# Nanobody variants against CheD 2

The target is probable chemoreceptor glutamine deamidase CheD 2 (cheD2).

Target sequence: MNSKAIKPSCEYFLLPGYIFMSPEPYLISTVVGSSVAVALWDADSKLGGMLSFLYPFRESSAESTAIYGNVAITYMVRMFREEGAKKKNLRSQIFGGAESDCCEADQIAHENVKTARSVLKKHGIKVISEDVGGRLGRKIVYNTFQNEALIYKVNTLRNSDWYPYDGQGRQA

Starting nanobody, numbered sequentially along the chain: AVQLQASGGGFVQPGGSLRLSCAASGFTFSNWIMGWFRQAPGKEREFVSFITYGSGRTDYADSVKGRFTISRDNSKNTVYLQMNSLRAEDTATYYCAAKTGFVSTNSGTTYTEYDYWGQGTQVTVSS

Structure prediction before any mutation:
Amino acid sequence: MNSKAIKPSCEYFLLPGYIFMSPEPYLISTVVGSSVAVALWDADSKLGGMLSFLYPFRESSAESTAIYGNVAITYMVRMFREEGAKKKNLRSQIFGGAESDCCEADQIAHENVKTARSVLKKHGIKVISEDVGGRLGRKIVYNTFQNEALIYKVNTLRNSDWYPYDGQGRQA
Amino acid sequence: AVQLQASGGGFVQPGGSLRLSCAASGFTFSNWIMGWFRQAPGKEREFVSFITYGSGRTDYADSVKGRFTISRDNSKNTVYLQMNSLRAEDTATYYCAAKTGFVSTNSGTTYTEYDYWGQGTQVTVSS
Repeated sequence: MNSKAIKPSCEYFLLPGYIFMSPEPYLISTVVGSSVAVALWDADSKLGGMLSFLYPFRESSAESTAIYGNVAITYMVRMFREEGAKKKNLRSQIFGGAESDCCEADQIAHENVKTARSVLKKHGIKVISEDVGGRLGRKIVYNTFQNEALIYKVNTLRNSDWYPYDGQGRQA
Repeated sequence: AVQLQASGGGFVQPGGSLRLSCAASGFTFSNWIMGWFRQAPGKEREFVSFITYGSGRTDYADSVKGRFTISRDNSKNTVYLQMNSLRAEDTATYYCAAKTGFVSTNSGTTYTEYDYWGQGTQVTVSS
């Protein structure tokens, strides 16, 4: 009875450029526009996590951070491996990449999705679900215990929801 | 309600040893990351050590590597800090802390914000 009705009591709000992972059941909430979120899950241990990245790729640089898709995904896979997960047992889901009429934002959205697919494939990690593209932003609540996401498509996101936080100085 | 109760502090001569304990209740202890922090008078709280869930990966501040050992007993919901070769600069209030997840930005720093904190136990190293 309780196994069907397990509701994670722990919640985490995932910001762009961050990676979160936990063996506890969590509800991980995030918002993506042209950005992409990737859920990663190990069914054996119920280790689950999510990352959110803003830009597709960083060339080799010592200062690379999780705001870049290639860096974020590679590092999250390492975090899972360090806790004992095996790549072949990992399952992933990709969310985001909403397109806009702005040429730059549209290019970033498309490239972000391509990067997520490519890096996960390089690691040999199955992508079992995608909810990508389109023109609407997404609010996501990911249940790490059940490996299930609720996705709410939205017409209106704030600038901080679509763009890097370092752009907040343009709110005026 | 999550509760963390640190104990085992006291007065010790330089070169001596102490074992701190932190008893935990109100959560699924075996799934939680446990850490030790310390704060000397007039200084900011600093990281000492953590241990991850299960049989757990550990890490230490450079200032205590080789002298301190963190361990956990999941059957007793308790984390320990074995402190050997104590020095005057180890004098501080020691706090245990718990969190339920790893946060990273891949900048080489694991985000270490902890959700729950014990009241602390005083360690004084003096000749």

All structures and binding effects described here are computed predictions, not measurements.

## The CDR1 loop

Problem: The starting binder cannot be placed reliably on the target, so its Trp32 has no known partner. What does Trp32Ser do?

Solution: This variant is predicted to bind worse. Its placement is also uncertain, so no contact explains the result. Trp32 stays.

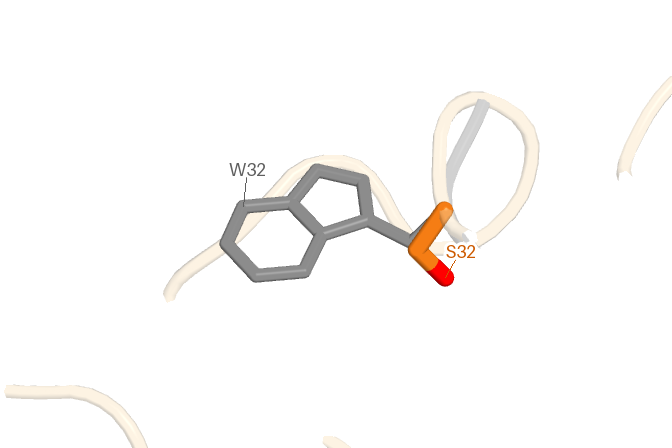
Trp32Ser, with the old binder overlaid on the new pose, the old side chain gray and the new orange; target residues, blue in other close-ups, are too distant to draw. Only one of the repeated predictions is pictured each time, with dashes for its possible hydrogen bonds; the text follows the consensus of the predictions, so the two can differ.

Problem: How does Trp32Thr, with a small branched side chain, compare with the same starting design?

Solution: Threonine is predicted to impair binding too, and is set aside. Again no dependable pose emerges, though both results suggest that a small polar side chain is insufficient here.

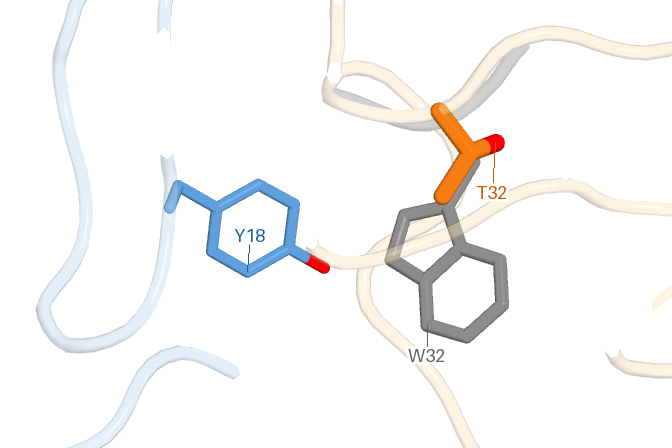
Trp32Thr near target Tyr18, with the old binder overlaid on the new pose.

Problem: What about Trp32Tyr, which exchanges one aromatic side chain for another?

Solution: The variant is predicted to bind better and becomes the best design so far. The binder now takes a defined position, with its Tyr32 against target Glu24. Tyrosine may offer reach that serine and threonine lack, while suiting a polar neighbor better than tryptophan does.

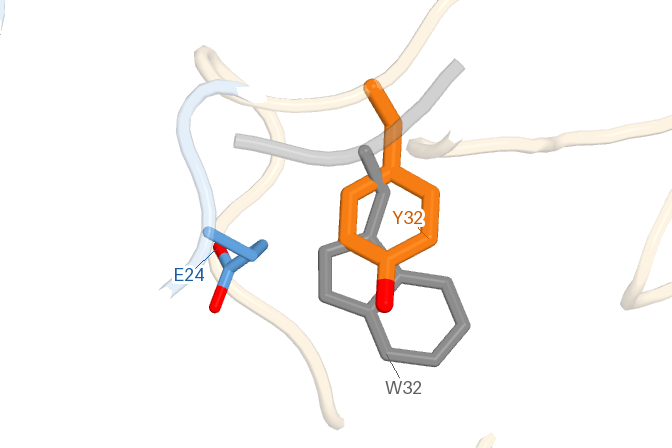
Trp32Tyr beside target Glu24.

## CDR2 and CDR3 on the target's helix and strands

Problem: Binder Arg57 rests on target Glu82 and forms salt bridges with it and Glu83, both in a helix. What follows from Arg57Ser?

Solution: The edit is computed to be strongly unfavorable, so Arg57 remains. The variant has no reliable placement. Serine probably lacks the length and positive charge that suit this acidic patch.

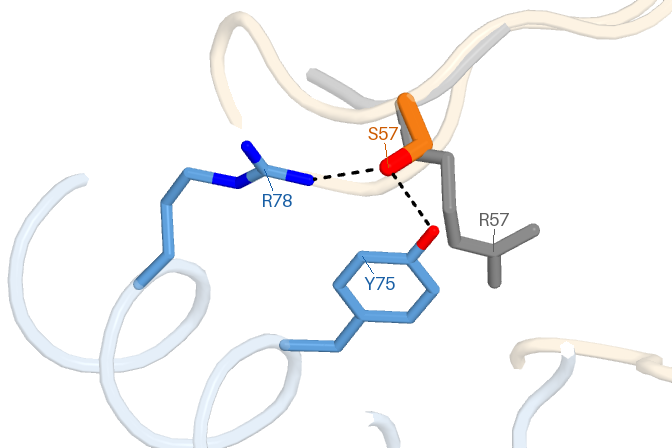
Arg57Ser with target Tyr75 and Arg78, the old binder superimposed on the new pose.

Problem: Binder Gly101 only grazes target Phe20, Met21, Ser22 and Tyr26. How does Gly101Asn fare?

Solution: It is predicted to bind far worse and is dropped. The pose becomes uncertain. One possible reason is that a polar amide near these aromatic rings sheds water without finding hydrogen bonds in return.

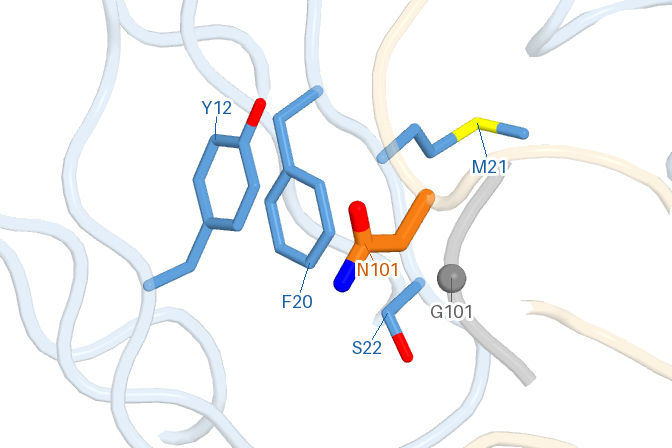
Gly101Asn with target Tyr12, Phe20, Met21 and Ser22.

Problem: Binder Thr100 hydrogen-bonds to target Ser22 through both backbone and side chain, and leans on target Glu24 and Tyr26. What happens when it and the lightly touching Gly101 change together, in Thr100Asn/Gly101Ile?

Solution: The pair is predicted to impair binding severely, and neither edit is kept. No trustworthy pose remains. The larger side chains may disturb the fit of CDR3, but neither can be blamed individually.

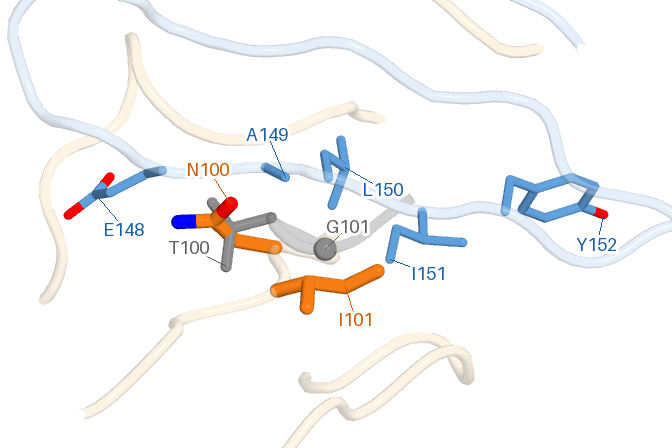
Thr100Asn/Gly101Ile with target Glu148 through Tyr152, the old binder overlaid on the new pose.

Problem: Binder Arg57 pairs with target Glu82 and Glu83, while the hydroxyl of binder Thr100 bonds to target Ser22. What is the effect of Arg57Lys/Thr100Ala?

Solution: Predicted binding is about the same, and the best design so far stands. Lys57 finds no lasting partner, while Ala100 keeps the backbone bond to target Ser22 and the packing on Glu24 and Tyr26. Binder Gly101 gains a backbone bond to target Tyr26, but binder Tyr32 loses its contact with target Glu24, as do binder Thr52 and Tyr53 with target Glu83. Neither the salt bridges nor the hydroxyl appears indispensable in this combination.

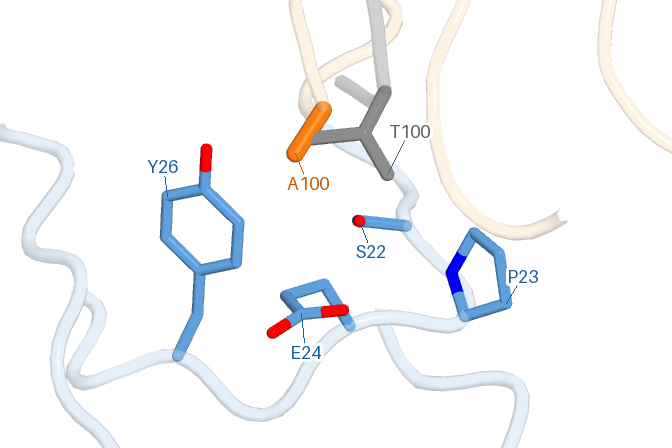
Thr100Ala with target Ser22, Pro23, Glu24 and Tyr26.

Problem: Binder Ser104 shares a backbone hydrogen bond with target Ile19 and touches target Met79, while binder Thr100 sits against target Ser22, Glu24 and Tyr26. What does Thr100Ser/Ser104Tyr do?

Solution: It is predicted to improve binding, and both edits carry forward. Tyr104 keeps the backbone pairing and lies against target Ile19, Ala66, Tyr75 and Met79. Ser100 retains the backbone bond to target Ser22 and hydrogen-bonds to target Tyr26, though binder Thr105 loses a backbone bond to target Ala66. The new ring plausibly covers hydrophobic surface that serine cannot reach, but either edit could contribute.

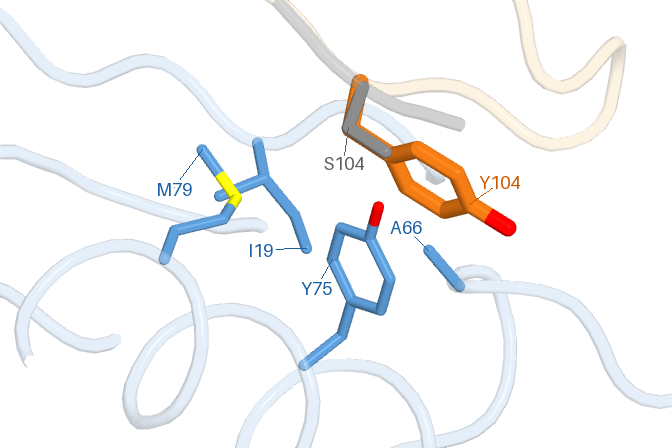
Ser104Tyr among target Ile19, Ala66, Tyr75 and Met79.

## CDR2 around target Met21 and Glu83

Problem: Binder Tyr53 hydrogen-bonds to the backbone of target Met21 and touches target Pro23 and Glu83. Binder Arg57 bridges to target Glu82 and Glu83. How does Tyr53Met/Arg57Glu compare?

Solution: This variant is predicted to bind much worse and is discarded. It has no well-defined pose. Repulsion between Glu57 and the target's glutamates is a likely cause, although losing the ring at position 53 may also matter.

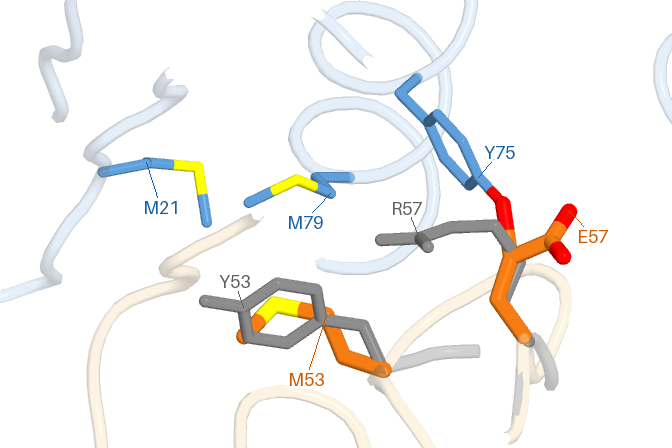
Tyr53Met/Arg57Glu with target Met21, Tyr75 and Met79, the old binder superimposed on the new pose.

Problem: Tyr53Phe removes the binder hydroxyl that bonds to the backbone of target Met21. What difference does that make?

Solution: The edit is computed to be roughly neutral, so tyrosine stays. Phe53 rests against target Met21, Ser22, Pro23 and Glu83, suggesting that the ring matters more than its hydroxyl.

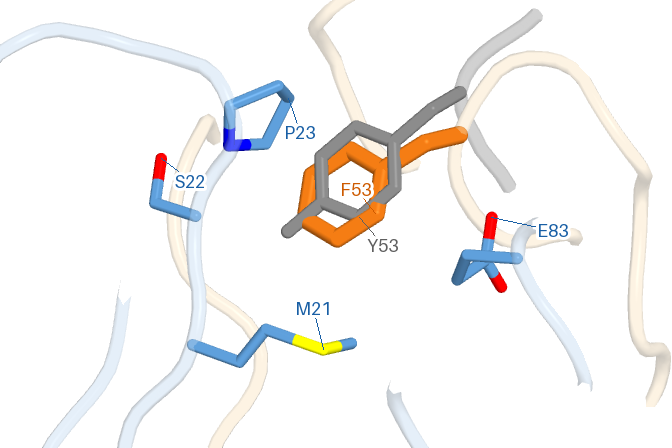
Tyr53Phe with target Met21, Ser22, Pro23 and Glu83.

Problem: Binder Tyr53 contacts target Met21, Pro23 and Glu83, binder Gly54 has no consistent partner, and binder Ser55 touches and hydrogen-bonds to Glu83. What comes of Tyr53Trp/Gly54Glu/Ser55Gly?

Solution: The variant is predicted to bind far better and becomes the best design so far. Trp53 spreads across target Met21, Ser22, Pro23, Leu47 and Glu83. The backbones of binder Trp53, Glu54 and Gly56 hydrogen-bond to Glu83, which Gly55 only brushes, and binder Arg57 gains a hydrogen bond to target Tyr75. The larger ring may fill the site more fully while the turn cradles the carboxylate, but the credit belongs to the edits as a group.

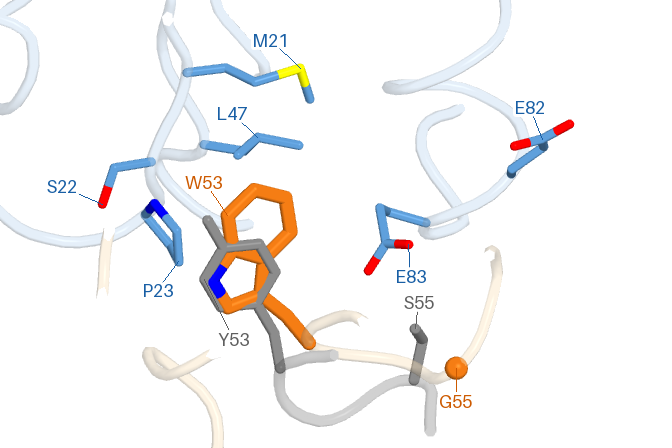
Tyr53Trp/Ser55Gly with target Met21, Ser22, Pro23, Leu47, Glu82 and Glu83.

Problem: Binder Trp53 now covers target Met21 through Pro23, Leu47 and Glu83. What does Trp53Gln do?

Solution: Glutamine is computed to be highly unfavorable, and Trp53 is retained. The binder can no longer be placed with confidence. A flexible polar side chain probably cannot replace a broad ring on this partly hydrophobic surface.

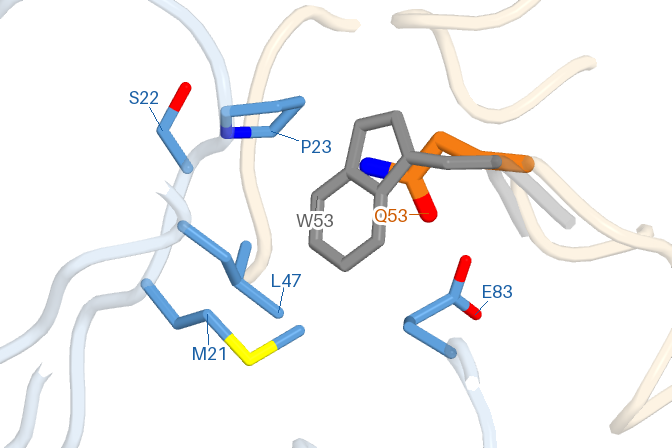
Trp53Gln with target Met21, Ser22, Pro23, Leu47 and Glu83.

## The CDR2 turn and the middle of CDR3

Problem: Binder Glu54 touches target Glu83 and bonds to it through the backbone, while binder Gly101 skims target Phe20, Met21, Ser22 and Tyr26. How does Glu54Asn/Gly101Val fare?

Solution: It is predicted to bind about equally well and is not adopted. Asn54 adds a bond to the backbone of target Glu83, and Val101 settles against target Phe20, Ser22 and Tyr26. Binder Asn106 and Thr110 gain bonds to target Ser64 and Tyr18, respectively, while binder Tyr32, Trp53 and Ser100 give up contacts with target Glu24, Ser22 and Tyr26. Gains and losses may cancel, and position 101 evidently can accept a small nonpolar side chain in this setting.

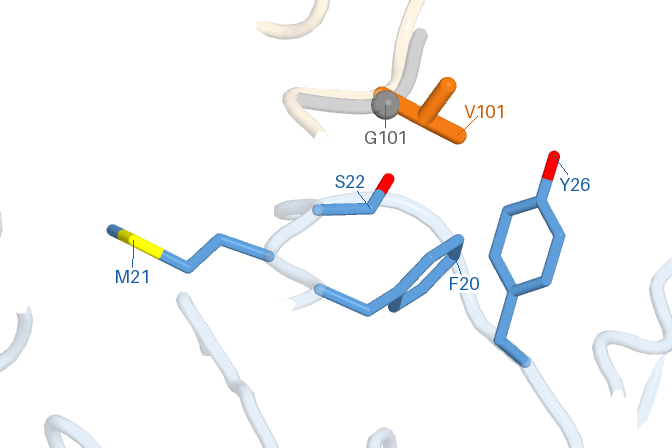
Gly101Val with target Phe20, Met21, Ser22 and Tyr26.

Problem: The backbone of binder Gly56 bonds to target Glu83. Binder Arg57 engages target Tyr75, Met79 and Glu82, close to the like charge of target Arg78, and binder Tyr104 lies on target Ile19, Ala66 and Tyr75. What is the effect of Gly56Thr/Arg57Lys/Tyr104Trp?

Solution: Together these edits are predicted to impair binding, and none is kept. Trp104 extends to target Ser64, Thr65 and Val71, and Thr56 bonds to target Glu82 and Glu83. However, Lys57 retains only target Met79, and binder Trp53 loses both its contact with target Leu47 and its backbone bond to Glu83. Disruption of CDR2 may outweigh the wider contact in CDR3, though the individual effects are unresolved.

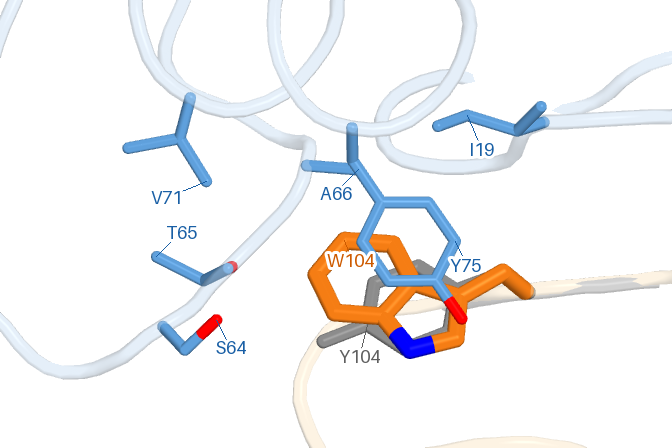
Tyr104Trp with target Ile19, Ser64, Thr65, Ala66, Val71 and Tyr75.

## The whole interface

The best design overall carries Trp32Tyr/Tyr53Trp/Gly54Glu/Ser55Gly/Thr100Ser/Ser104Tyr. It is predicted to bind far better than the start, with a confidently modelled interface.

Final sequence: AVQLQASGGGFVQPGGSLRLSCAASGFTFSNYIMGWFRQAPGKEREFVSFITWEGGRTDYADSVKGRFTISRDNSKNTVYLQMNSLRAEDTATYYCAAKSGFVYTNSGTTYTEYDYWGQGTQVTVSS

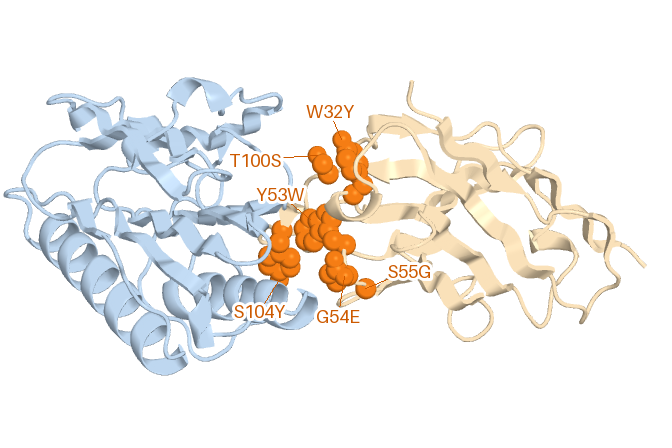
The final complex, with the target pale blue, the binder pale orange and the side chains that differ from the start as orange spheres.

The predictions favor a binder whose CDR3 pairs with the target's strand, with the backbones of Phe102 and Tyr104 bonding to target Met21 and Ile19. Between them, binder Val103 meets target Tyr12, Tyr18 and Phe20. Tyrosine at binder position 104 is favored together with a small serine at 100, and position 101 accepts glycine or, alongside Asn54, valine.

In CDR2, the predictions favor an aromatic ring at 53, best as tryptophan combined with Glu54 and Gly55, in a glycine-rich turn that offers its backbone to target Glu83. Arginine suits position 57, within reach of target Glu82. In CDR1, they favor tyrosine at 32, beside target Glu24.

They argue against serine or threonine at binder position 32, glutamine at 53, serine at 57 and asparagine at 101. A negative charge at 57 also looks unfavorable, although it appears only alongside another edit.